Q: An arginine in one of the target's loops sits among acidic side chains from an 87-residue minibinder. The target is a CBS domain-containing protein from an Armatimonadota bacterium, possibly just one domain of it.

Target: MIASKTAADIMTKRVVTVTPRTSIKQLAALLAKRKISGAPVVDDPRKKQLVGIVSEADILAKPRGARYVSQIMKTKVVTVSPDAPVEEIARLLAKHKIKRVPVVEEGKVVGIVSRADIVKAMAG

Starting binder: SENGDWKLELEESPEIDEDAVLIAELFVLALREKPPGQSISEAWREFVRDQNVSPELQEEVKEAFRRARPKTEEDRRKKELILRGIQ

Structure prediction before any mutation:
Amino acid sequence: MIASKTAADIMTKRVVTVTPRTSIKQLAALLAKRKISGAPVVDDPRKKQLVGIVSEADILAKPRGARYVSQIMKTKVVTVSPDAPVEEIARLLAKHKIKRVPVVEEGKVVGIVSRADIVKAMAG
Amino acid sequence: SENGDWKLELEESPEIDEDAVLIAELFVLALREKPPGQSISEAWREFVRDQNVSPELQEEVKEAFRRARPKTEEDRRKKELILRGIQ
């Protein structure tokens, strides 16, 4: 019998984050270098209180003159708790048409779950 | 421009925080955008303010730069200039 897997079981714990004052050019370079398509936006790189989420799509859709992550990030962020079952996470990703979701505990980013993480968890 | 593939080569160590390595990488990326007349010291002060980097984390970032192993003479000079500017 397999116990239900949770966000904590499958999440990437070493989360690459940015802040609202990270430049869009820095963000683009970071996403490319780390081979990721988005990142949580935190107010402090150590405390990691979540304030937004930003992706390659946001970069592509940026308004003219935007220079900073704060100007293109989404501030209403779909998140899950560490205890969220994998099946619930999969439904949320599909429902909201998003590729990844931050795992948040008491406002702090503790991980991130991508579609790839879900697929890997289901395949095992 | 000075966009070389400068890499921080750090051993996995309980004394080197991954946040510090990330911030070091972000600072190198920020230097690509620095105005021609701005010193590295001025760029560092602006960067740590903009990125809300705590004094504790700033010291860990300096240590990450100290441990970086440059591949070329140019990278070694860049490391020396950065360390001088952020001390």

How do they meet?

A: Every structure and binding outcome here is a model's prediction, not a measurement. That arginine, target Arg46, forms salt bridges with binder Asp17, Asp19 and Glu60. The binder's first helix lies across target Val16, Ala29 and Leu30, while its Gln51 hydrogen-bonds to target Thr19 and Thr22.

Q: Each round mutates the best binder so far, the incumbent. First is lysine 7 to glutamate, in a loop with no steady target contact. Keep, cut, or indifferent?

A: Keep; predicted binding improves, making this the incumbent. Glu7 has no steady contact either, so contacts don't explain it, though added negative charge may suit this basic site.

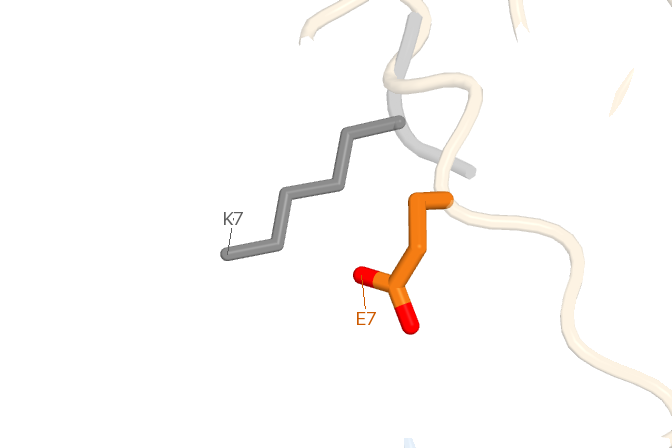
Lysine 7 to glutamate, overlaid, with old side chain gray, new orange, and no target residue (blue elsewhere) close enough to draw. Dashes in these pictures mark polar contacts in a single prediction; the text goes by what most predictions agree on, which may be fewer bonds.

Q: Binder Leu26 hydrogen-bonds through its backbone to target Gln26. If leucine 26 to serine were the only difference, would binding remain the same?

A: No, it is predicted to decrease. Serine preserves the bond, but may fill the space poorly and is less favorable in a helix.

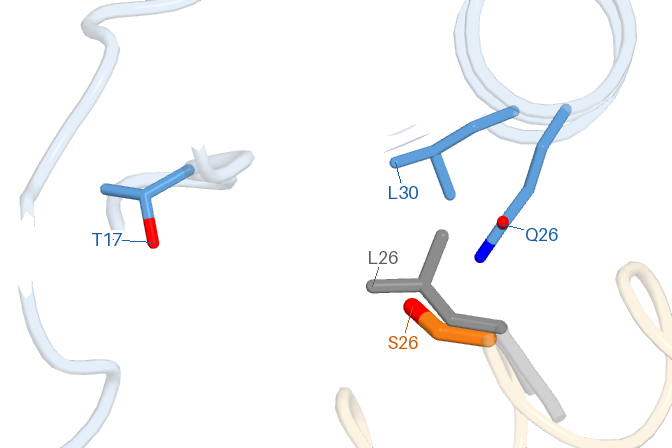
Leucine 26 to serine, with target Thr17, Gln26 and Leu30.

Q: Binder Leu29 rests against target Ala29 and Leu30. Would leucine 29 to glutamine change binding?

A: Yes, modelled binding is far weaker. No reliable pose emerges, probably because a polar amide suits that greasy patch badly.

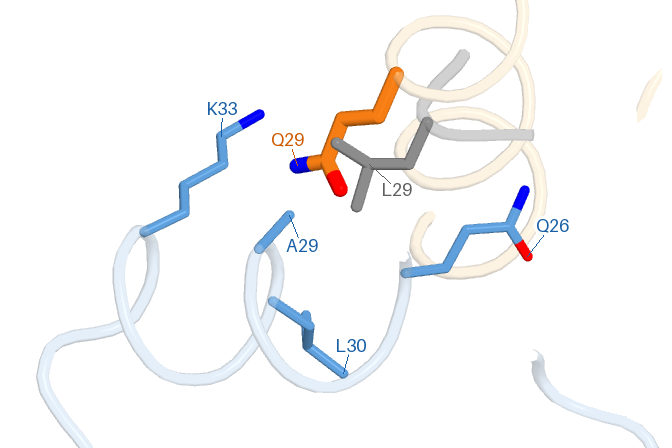
Leucine 29 to glutamine, with target Gln26, Ala29, Leu30 and Lys33.

Q: Any binding penalty from leucine 29 to aspartate, at that same patch?

A: Yes, a large predicted penalty. Aspartate only grazes target Gln26 and Ala29; it is likely too short and too polar to cover the patch.

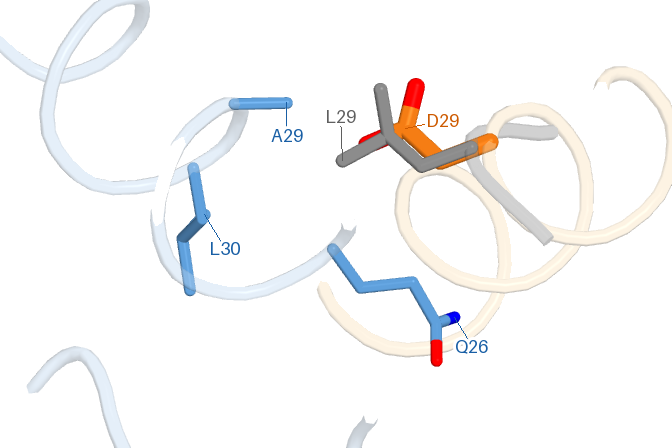
Leucine 29 to aspartate, with target Gln26, Ala29 and Leu30.

Q: Next come alanine 30 to glycine and leucine 57 to isoleucine together. Binder Ala30 brushes target Gln26, and Leu57 leans on target Pro45. Is this variant worse than the incumbent?

A: Yes, far worse in the prediction, with no dependable pose. Glycine may loosen the helix, or isoleucine's branching may fit poorly; the effects can't be separated.

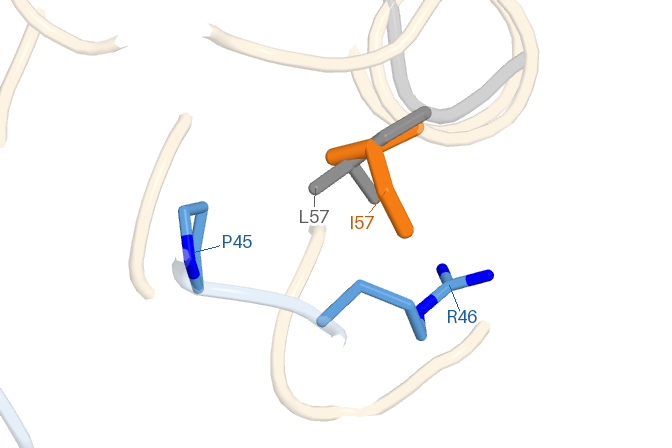
Leucine 57 to isoleucine, overlaid on the earlier pose, with target Pro45 and Arg46.

Q: Give me a call on leucine 29 to tyrosine, back at target Ala29 and Leu30.

A: Indifferent; computed binding is about flat, so leucine stays. Tyrosine covers both residues plus target Gln26, suggesting that a sizeable hydrophobic surface matters more than its exact shape.

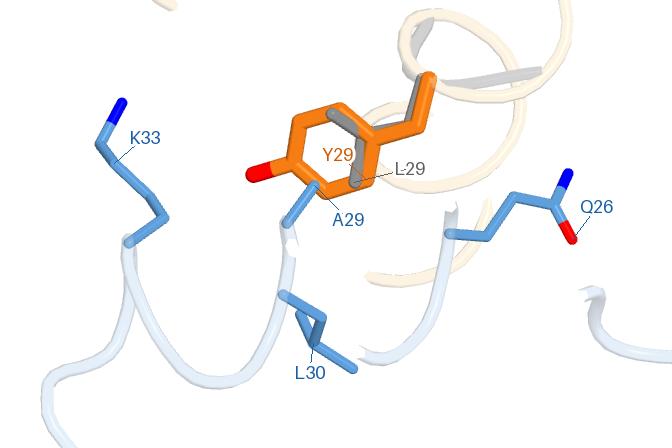
Leucine 29 to tyrosine, with target Gln26, Ala29, Leu30 and Lys33.

Q: Binder Asn52, in a loop, hydrogen-bonds to the backbone of target Asp43. With asparagine 52 to proline alone, would binding remain the same?

A: No, it is expected to fall sharply. The binder has no convincing placement; proline cannot donate a hydrogen bond and may distort the loop.

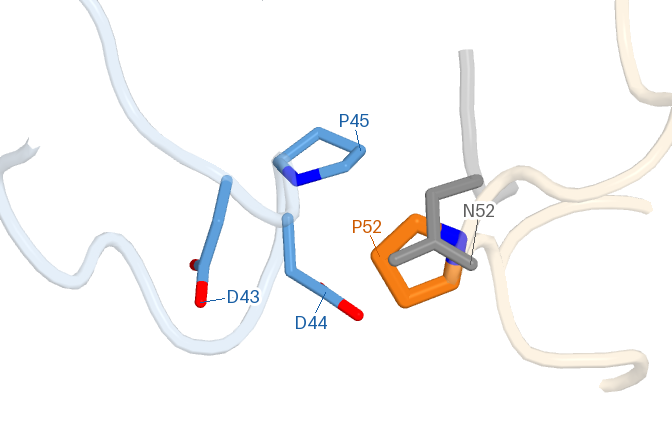
Asparagine 52 to proline, overlaid on the earlier pose, with target Asp43, Asp44 and Pro45.

Q: Binder Glu12 forms a salt bridge with target Arg14. Would glutamate 12 to serine leave it binding any differently?

A: Essentially no differently, as modelled, so glutamate stays. Serine makes no lasting contact, suggesting this loop's bridge is dispensable.

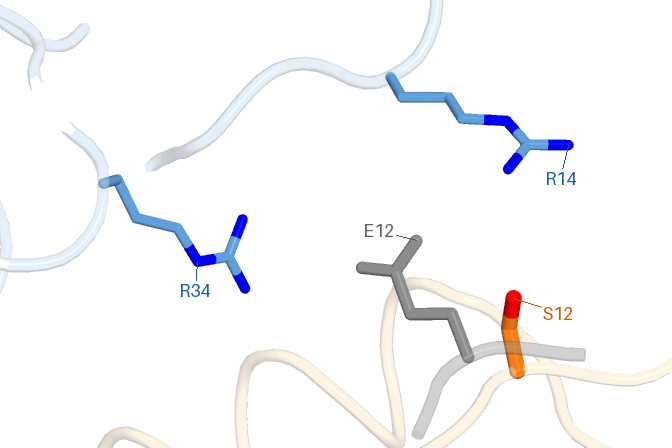
Glutamate 12 to serine, with target Arg14 and Arg34.

Q: Binder Glu33 hydrogen-bonds to target Ser23 and lies against target Lys25. Any penalty from glutamate 33 to serine?

A: Yes, a heavy predicted one, and the pose becomes uncertain. Serine probably lacks the reach for either contact.

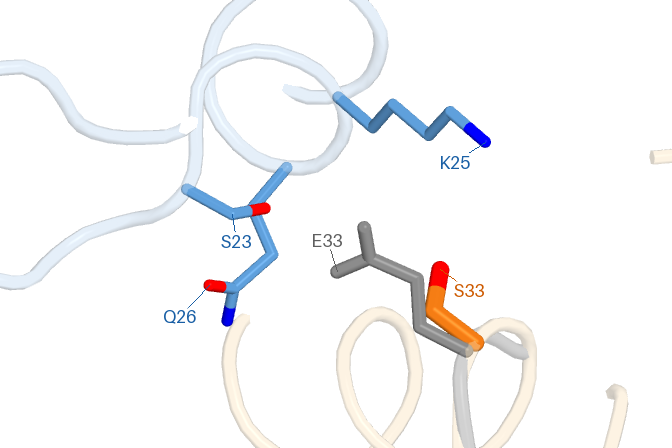
Glutamate 33 to serine, overlaid on the earlier pose, with target Ser23, Lys25 and Gln26.

Q: Is asparagine 52 to serine, replacing the partner of target Asp43's backbone, worse than the incumbent?

A: Yes, computed binding is much worse, without a trustworthy pose. Serine is polar but may be too short to reach the target's loop.

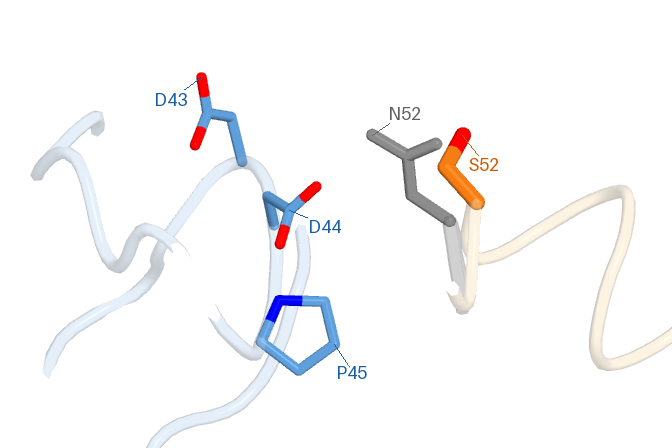
Asparagine 52 to serine, overlaid on the earlier pose, with target Asp43, Asp44 and Pro45.

Q: Binder Asp50 sits against target Arg21. Aspartate 50 to tryptophan: keep, cut, or indifferent?

A: Cut; predicted binding worsens greatly. Tryptophan hydrogen-bonds with target Arg21 and contacts target Tyr68, but binder Gln51 and Asn52 lose their bonds to target Thr22 and Asp43. Its bulk seems to displace its neighbors.

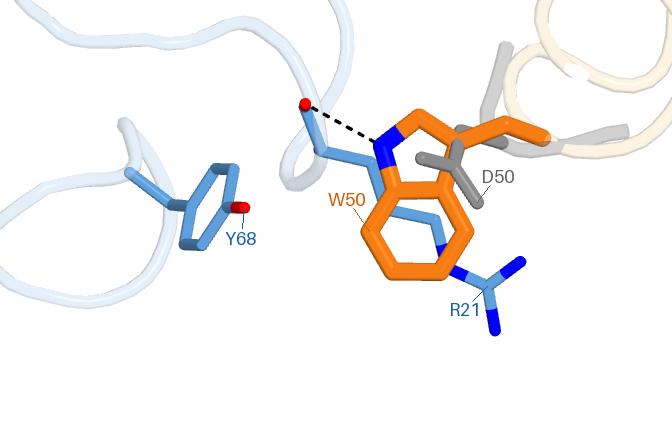
Aspartate 50 to tryptophan, with target Arg21 and Tyr68.

Q: Binder Ile23 touches target Pro45. If isoleucine 23 to glutamine were the only difference, would binding remain the same?

A: No, it is predicted to increase, giving a new incumbent. Glutamine still touches Pro45, while binder Gln51 settles against target Thr19 and loses its bond to target Arg21's backbone. A polar side chain may better suit the charged surroundings of Pro45.

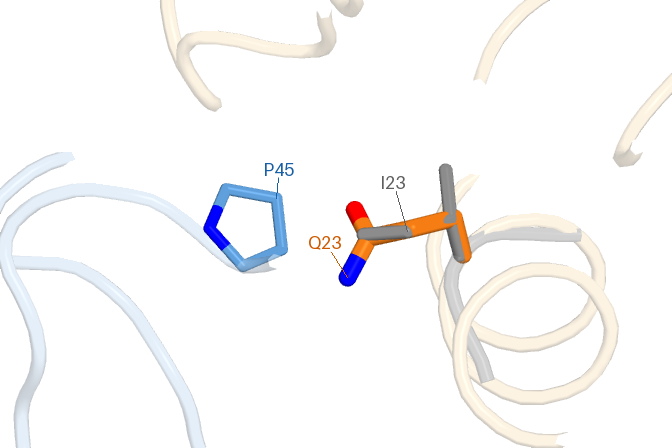
Isoleucine 23 to glutamine, with target Pro45.

Q: Binder Ser13 has no steady target contact. Would serine 13 to glutamate change binding?

A: Not appreciably in the model, so serine stays. Glutamate finds no partner either; extra negative charge apparently doesn't help everywhere.

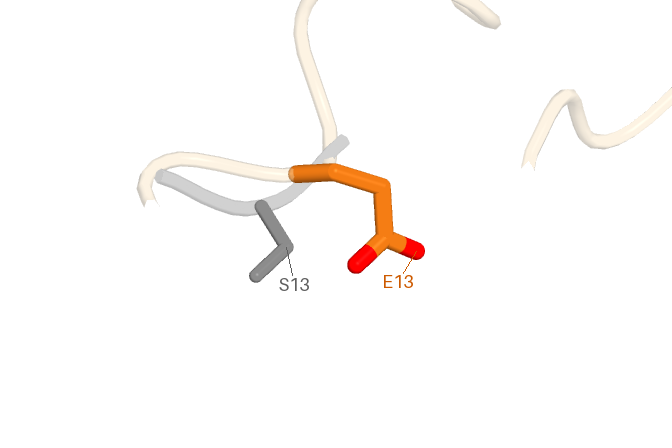
Serine 13 to glutamate, with no target residue close enough to draw.

Q: Any penalty from leucine 26 to phenylalanine, where the binder's backbone bonds to target Gln26?

A: Yes, a large computed penalty. The ring presses against target Val18, Thr22, Gln26 and Leu30, but the backbone bond goes, as do binder Glu33's bond to target Ser23 and binder Gln51's packing against target Thr19. With serine also worse, this spot seems to need intermediate size.

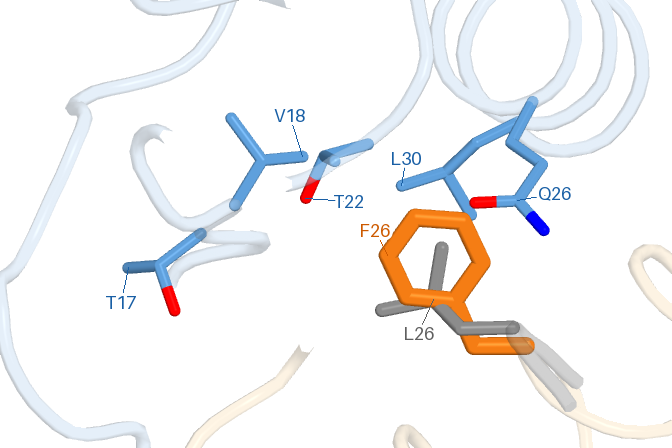
Leucine 26 to phenylalanine, with target Thr17, Val18, Thr22, Gln26 and Leu30.

Q: Now glutamate 12 to phenylalanine with alanine 30 to phenylalanine. In this incumbent, Glu12 has no steady contact and Ala30 just skims target Gln26. Is the variant worse?

A: No, it is predicted to be better and becomes the incumbent. Phe30 lies against target Gln26, while Phe12 makes no stable contact. The added packing is a plausible cause, but neither mutation is tested alone.

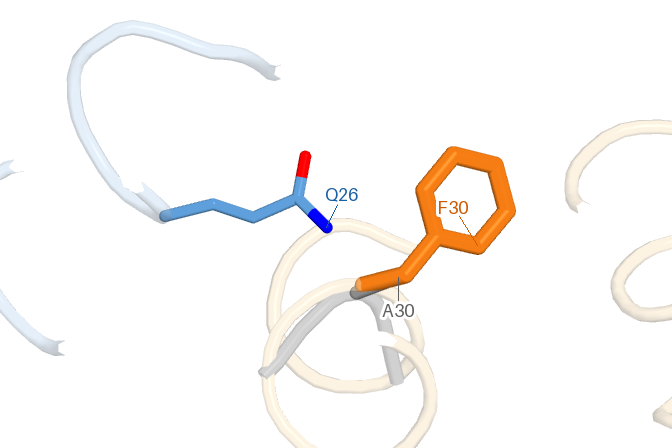
Alanine 30 to phenylalanine, with target Gln26.

Q: Binder Asn52 now hydrogen-bonds to target Asp44 as well as Asp43's backbone. Your call on asparagine 52 to arginine?

A: Indifferent; modelled binding is roughly flat, so asparagine stays. Arginine only brushes target Asp43, Asp44 and Pro45. Its charge may compensate near those aspartates, or this incumbent may be more forgiving than the one that received proline and serine.

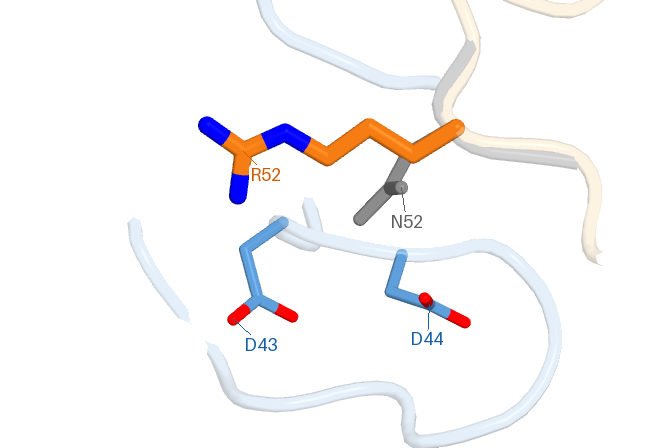
Asparagine 52 to arginine, with target Asp43 and Asp44.

Q: Binder Glu18 lies against target Arg14 and forms a salt bridge with it. With only glutamate 18 to glutamine, would binding remain the same?

A: Yes, about the same in the prediction, and glutamate stays. Glutamine preserves the packing without the bridge, so the charge seems optional.

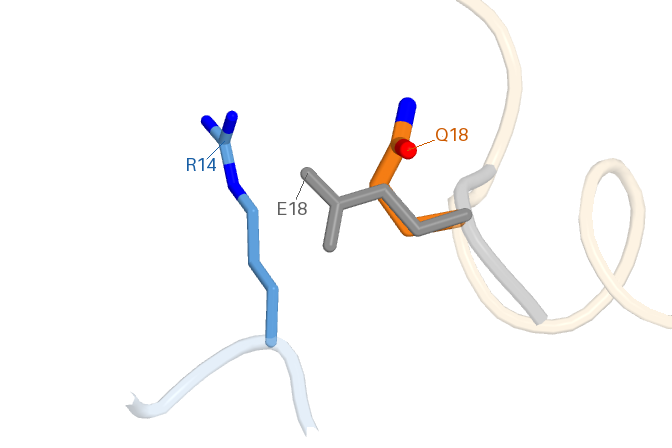
Glutamate 18 to glutamine, with target Arg14.

Q: Binder Glu60 pairs with target Arg46. Would glutamate 60 to asparagine leave it binding any differently?

A: Essentially no differently, as computed, so glutamate stays. Asparagine hardly reaches Arg46, but binder Glu56 forms a bridge to it and Leu57 moves against it, probably compensating.

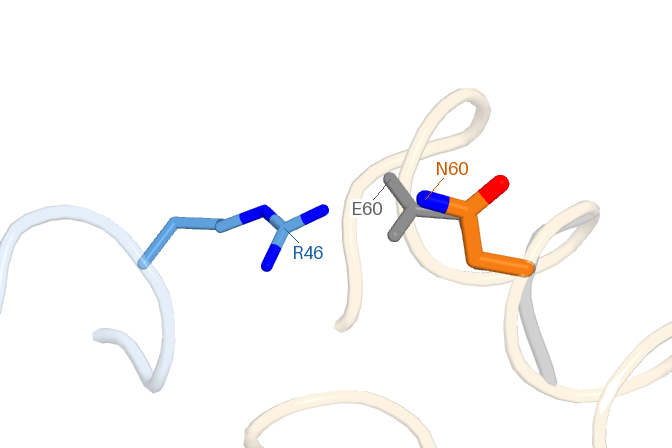
Glutamate 60 to asparagine, with target Arg46.

Q: Which design is best overall?

A: The one carrying Glu7, Phe12, Gln23 and Phe30. Its interface is modelled with confidence, and its predicted binding is far better than the starting binder's.

Final binder: SENGDWELELEFSPEIDEDAVLQAELFVLFLREKPPGQSISEAWREFVRDQNVSPELQEEVKEAFRRARPKTEEDRRKKELILRGIQ

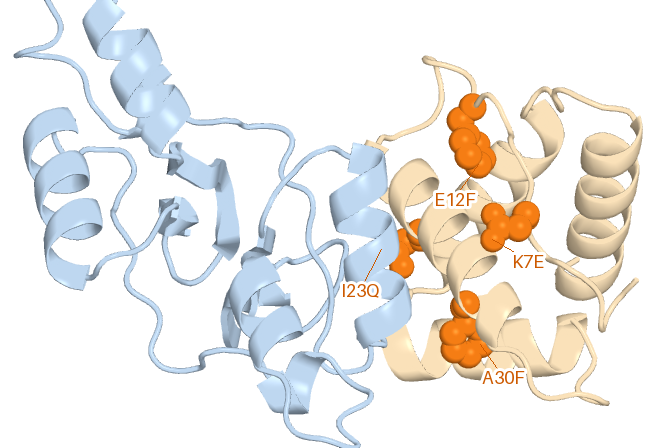
The final complex, with target pale blue, binder pale orange, and side chains that differ from the start as orange spheres.

Q: What does this target want from a binder?

A: The predictions favor a helix with leucine at 26, leucine or tyrosine at 29 covering target Ala29 and Leu30, and glutamate at 33 reaching target Ser23. They favor glutamine at 23 beside target Pro45, glutamate at 7, and phenylalanine at 30, though only as tested alongside Phe12.

Further along, they favor binder Asp50, Gln51 and Asn52 meeting target Arg21, Thr22 and Asp43, with arginine tolerated at 52 in the final design. Acidic residues surround target Arg46 and approach Arg14, but the bridges from binder 12, 18 and 60 each appear expendable.

They disfavor glutamine or aspartate at 29, serine or phenylalanine at 26, serine at 33, tryptophan at 50, proline or serine at 52, and Gly30 combined with Ile57. Bulk that adds contacts can still lower predicted binding when neighboring hydrogen bonds are lost.